# Minibinder substitutions against a Desulfobacterales DNA binding domain-containing protein

The target was a DNA binding domain-containing protein from Desulfobacterales, possibly a single domain of it.

Target sequence: MSKTIQTGNIKDILENIIPISEAPEKISIAEKTLRNWRSQGIYPQLFIKLGGKVFVDLSELAKIVTLQKEEAVEKMKRLGLEY

Starting binder: HGRTIAELEQMIRDQYAEFEADTAAANAKLEADLAAARAAADDVGSEETQAQLFEIKVDHFIELEQIQGDLENMVKNLRKAIRRVERGEPDNYQ

All structures and binding outcomes here were predicted by computation, and none was measured in the laboratory.

## I62V

I62V, in the binder's second helix, was predicted to improve binding. Isoleucine had packed against target K69 and A72, whereas the shorter valine lay against Q68 and K69. Binder Q66 also gained contact with target I29 and a hydrogen bond to Q68, so the smaller side chain may have let the helix settle closer. This variant became the incumbent, the best design so far and the base for further substitutions.

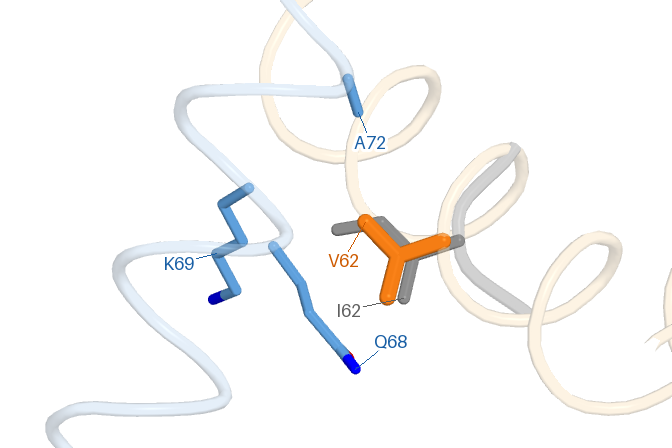
I62V beside target Q68, K69 and A72, with the old side chain gray, the new one orange and target residues blue. Here and below, any dashes link polar atoms that lie close in one sampled model; the text counts only contacts that most of the models share.

## D70N

Predicted binding was essentially unchanged by D70N, and the incumbent stayed. In the second helix, aspartate had packed against target K32 and T33 and hydrogen-bonded to T33 and N36. Asparagine kept the T33 bond and touched N36, suggesting that a neutral polar group could serve here.

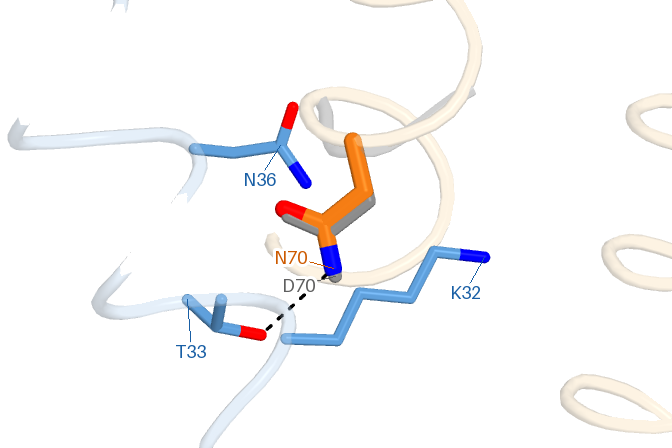
D70N with target K32, T33 and N36.

## D22E

D22E, in the first helix, made no appreciable difference to predicted binding and was not kept. Aspartate had only grazed target K32, while the longer glutamate formed a salt bridge with it. Binder Q15 lost its hydrogen bond to that lysine, however, so one interaction may simply have replaced another.

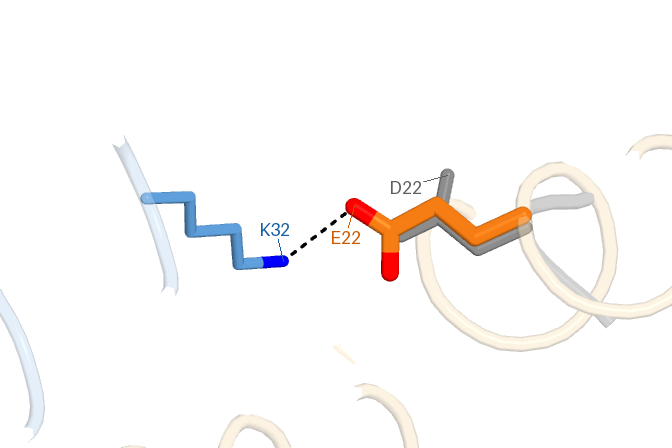
D22E near target K32.

## K57V and F61L

Together, K57V and F61L were predicted to impair binding severely. In the incumbent, binder K57 hydrogen-bonded to the backbone of target Y83, and F61 rested against target A72, K75, M76, L79 and L81. Valine cannot make that side-chain bond, and leucine offers less surface than an aromatic ring. The variant had no reliable pose, and either substitution could have been responsible.

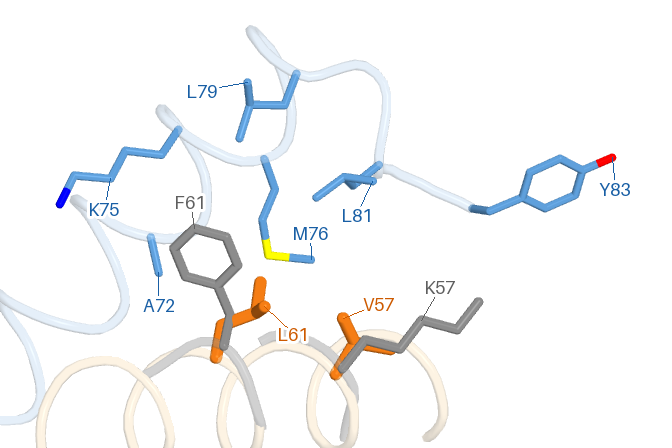
K57V and F61L overlaid on the incumbent's pose, with target A72, K75, M76, L79, L81 and Y83.

## V58Y

A large predicted impairment followed V58Y. The valine had nestled against target K69, V73 and M76, midway along the binder's contact with that helix. Tyrosine was probably too bulky for the space, although no trustworthy complex emerged to show a clash.

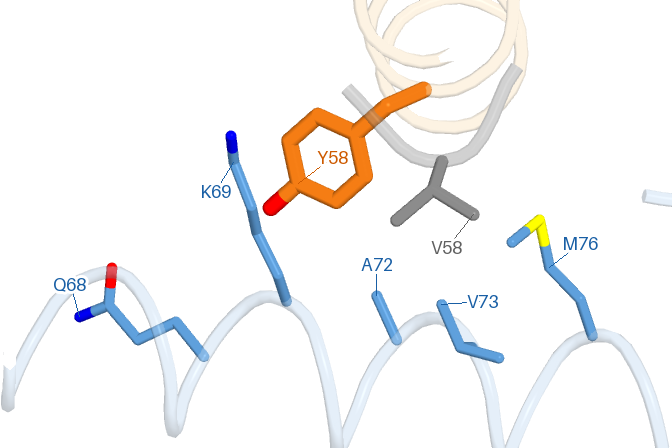
V58Y among target Q68, K69, A72, V73 and M76.

## D59V and F61W

The pairing of D59V with F61W was predicted to impair binding greatly. Valine removed the charge behind binder D59's salt bridge to target K69, while tryptophan put a larger ring at the patch around target M76, L79 and L81. Lost attraction and crowding were both plausible causes, and the binder's placement was too uncertain to tell them apart.

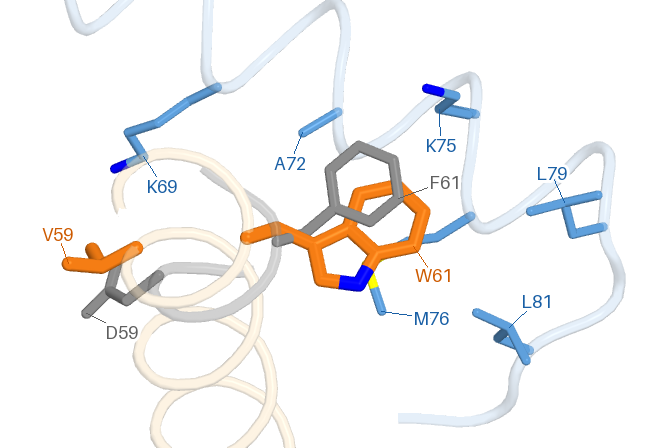
D59V and F61W with target K69, A72, K75, M76, L79 and L81.

## E55Q

E55Q was predicted to impair binding sharply, leaving no dependable pose. Binder E55, in the second helix, had formed a salt bridge with target K69. Because glutamine is nearly the same shape as glutamate but neutral, the result pointed to the negative charge as the important feature.

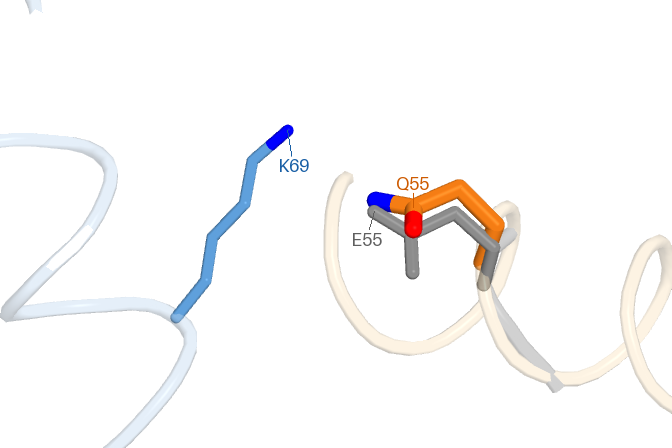
E55Q overlaid on the incumbent's pose beside target K69.

## Q66E

With Q66E, the prediction was impaired binding. Glutamate still packed against target I29 and T33 but lost the glutamine's hydrogen bond to target Q68. A carboxylate cannot donate a hydrogen bond as an amide can, and its charge may also have been unwelcome beside the nonpolar I29.

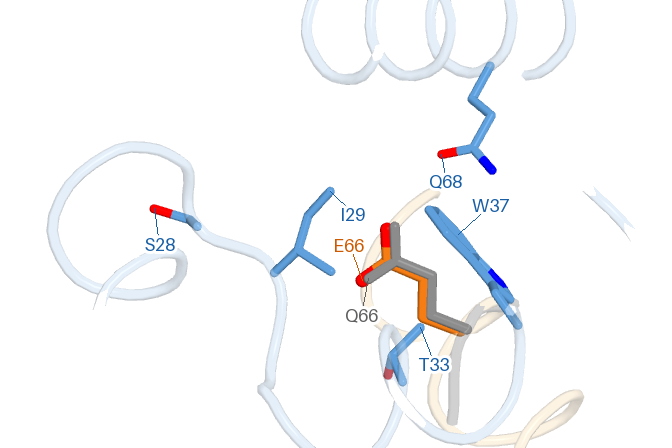
Q66E with target S28, I29, T33, W37 and Q68.

## V62S

V62S was predicted to impair binding heavily, and the binder could no longer be placed with confidence. Valine had packed against target Q68 and K69, probably using their hydrocarbon stretches, which a small polar serine would cover poorly. Taken with I62V, this suggested that the position needed a compact but still hydrophobic side chain.

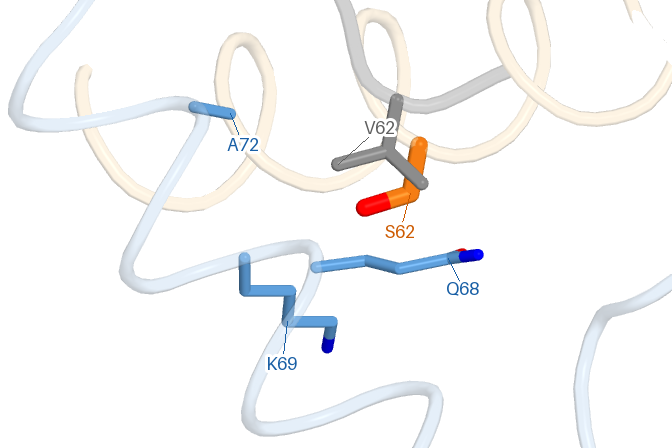
V62S overlaid on the incumbent's pose, with target Q68, K69 and A72.

## D70N and N73V

Combining D70N and N73V was predicted to impair binding. Binder N70 hydrogen-bonded to target T33 and W37, and V73 kept the contact with target Q40, but neither retained a hydrogen bond to target N36. Farther along the helix, binder F54 lost its packing on the target. Since D70N alone had been neutral, the cost probably came from N73V, or from losing both bonds to N36 at once.

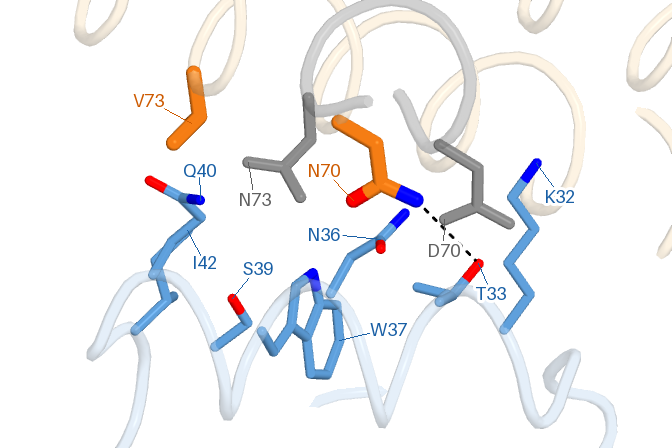
D70N and N73V with target K32, T33, N36, W37, S39, Q40 and I42.

## E55D and Q66H

E55D with Q66H was predicted to improve binding. Aspartate preserved the salt bridge to target K69 on a shorter side chain. Histidine kept the packing on target I29 and T33 and the hydrogen bond to Q68, and its ring also reached target W37. That added aromatic contact was a plausible source of the gain, but neither substitution was tested alone. Both were carried forward in the new incumbent.

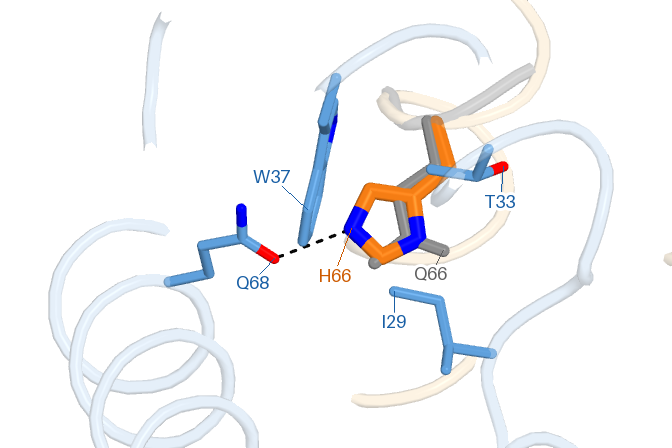
Q66H with target I29, T33, W37 and Q68.

## F61L

On its own, F61L was predicted to impair binding severely. Phenylalanine had spanned target A72, K75, M76, L79 and L81, whereas leucine made no stable contact with the target. The binder shifted, breaking the salt bridge from its D55 to target K69 and pulling its V58 and H66 off target M76 and I29, respectively. The ring therefore appeared to anchor the wider interface.

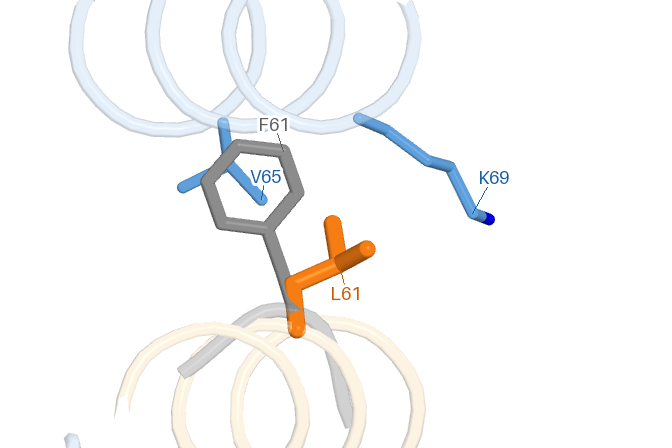
F61L with target V65 and K69, the incumbent overlaid on the variant's pose.

## D55L

The prediction for D55L was a large impairment of binding, with no credible pose. Leucine is branched like aspartate but could not sustain its salt bridge to target K69. As with E55Q, the loss of negative charge was the likeliest explanation.

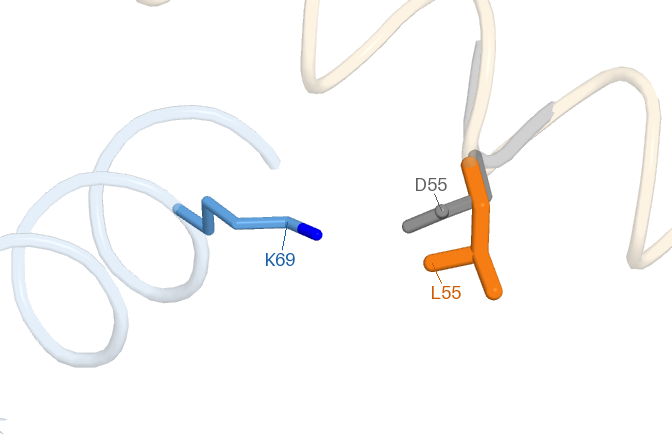
D55L overlaid on the incumbent's pose beside target K69.

## E18D

E18D left predicted binding about where it was, so the incumbent was retained. The shorter acid in the first helix still formed a salt bridge with target K32. Binder D22 gained a bridge to that lysine as Q15 lost its hydrogen bond, suggesting that K32 could change partners at little cost.

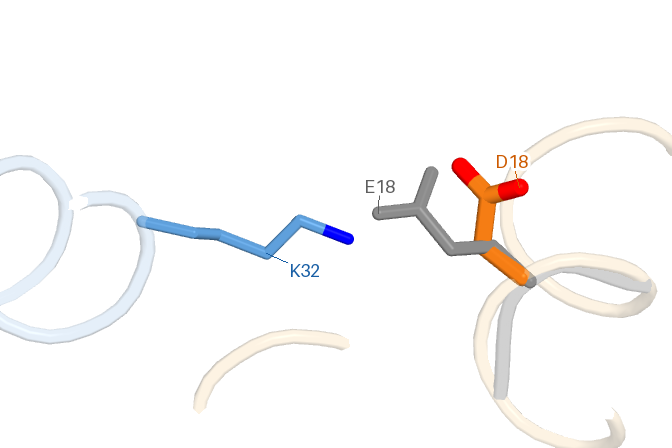
E18D beside target K32.

## E18D and D55L

Made together, E18D and D55L were predicted to impair binding drastically, and the modelled placement was unreliable. The original acids had paired with target K32 and K69, respectively. The single variants implicated D55L, which had been similarly damaging alone while E18D had been tolerated.

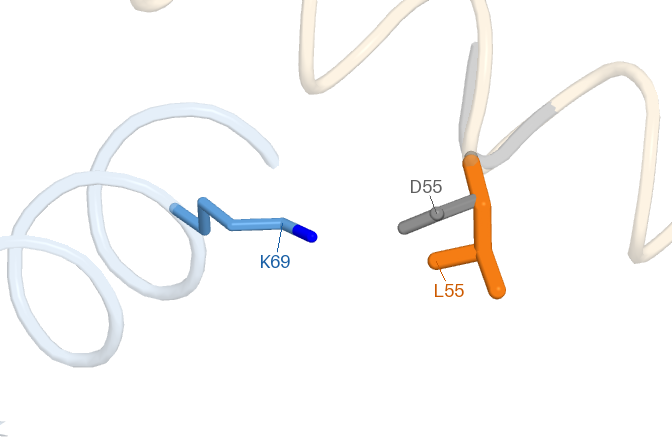
D55L overlaid on the incumbent's pose near target K69.

## F61W and H66N

F61W plus H66N was predicted to impair binding by a wide margin, yielding no convincing complex. Tryptophan may have overfilled the site around target M76, while the shorter asparagine may have lost histidine's reach to target W37 and Q68. Both variants containing F61W fared badly, but each carried a second substitution, so its own effect remained unresolved.

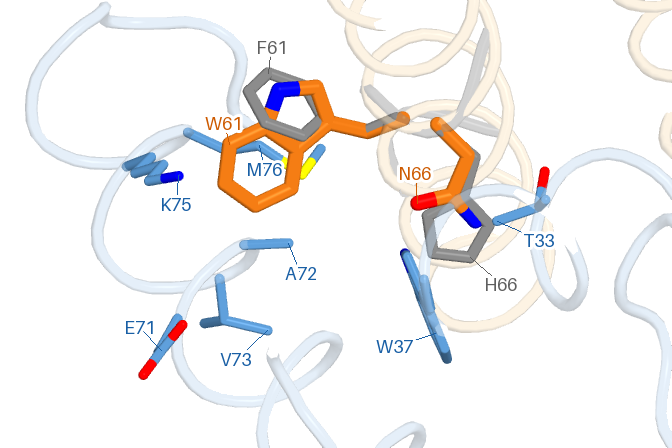
F61W and H66N overlaid on the incumbent's pose, with target T33, W37, E71, A72, V73, K75 and M76.

## The final design and what the predictions favored

The best design carried E55D, I62V and Q66H. It was predicted to bind far better than the starting binder, with a confidently modelled interface.

Final binder: HGRTIAELEQMIRDQYAEFEADTAAANAKLEADLAAARAAADDVGSEETQAQLFDIKVDHFVELEHIQGDLENMVKNLRKAIRRVERGEPDNYQ

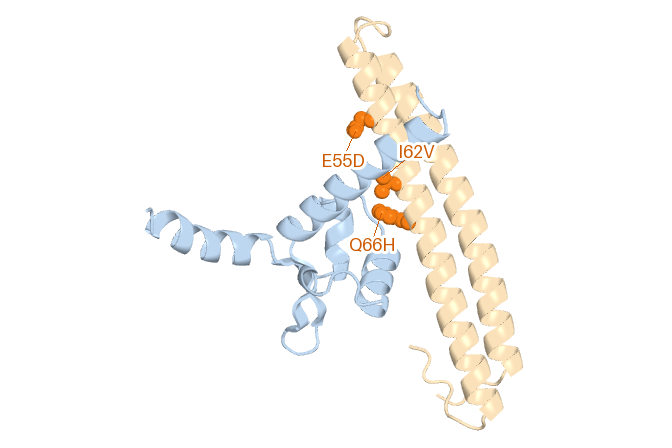
The final complex, with the target pale blue, the binder pale orange and side chains that differ from the start as orange spheres.

The predictions favored an interface carried by the binder's second helix. Its hydrophobic center was phenylalanine at 61, against target A72, K75, M76, L79 and L81, flanked by compact valines at 58 and 62. Leucine at 61, tyrosine at 58 and serine at 62 were each strongly disfavored, and tryptophan at 61 had no support.

Around that center, the predictions favored an acid at binder position 55 facing target K69, as both neutral replacements were very costly. The salt bridges from binder D59 to target K69 and from E65 to K75 persisted, though neither was probed alone. Position 66 suited a side chain able to pack near target I29 and hydrogen-bond to Q68, with histidine in the best design and glutamate one to avoid. Polar residues at 70 and 73, preserving hydrogen bonding to target T33 and N36, also appeared preferable. The first helix's contacts with target K32 were more forgiving, and changing acid length at binder positions 18 or 22 brought no predicted gain.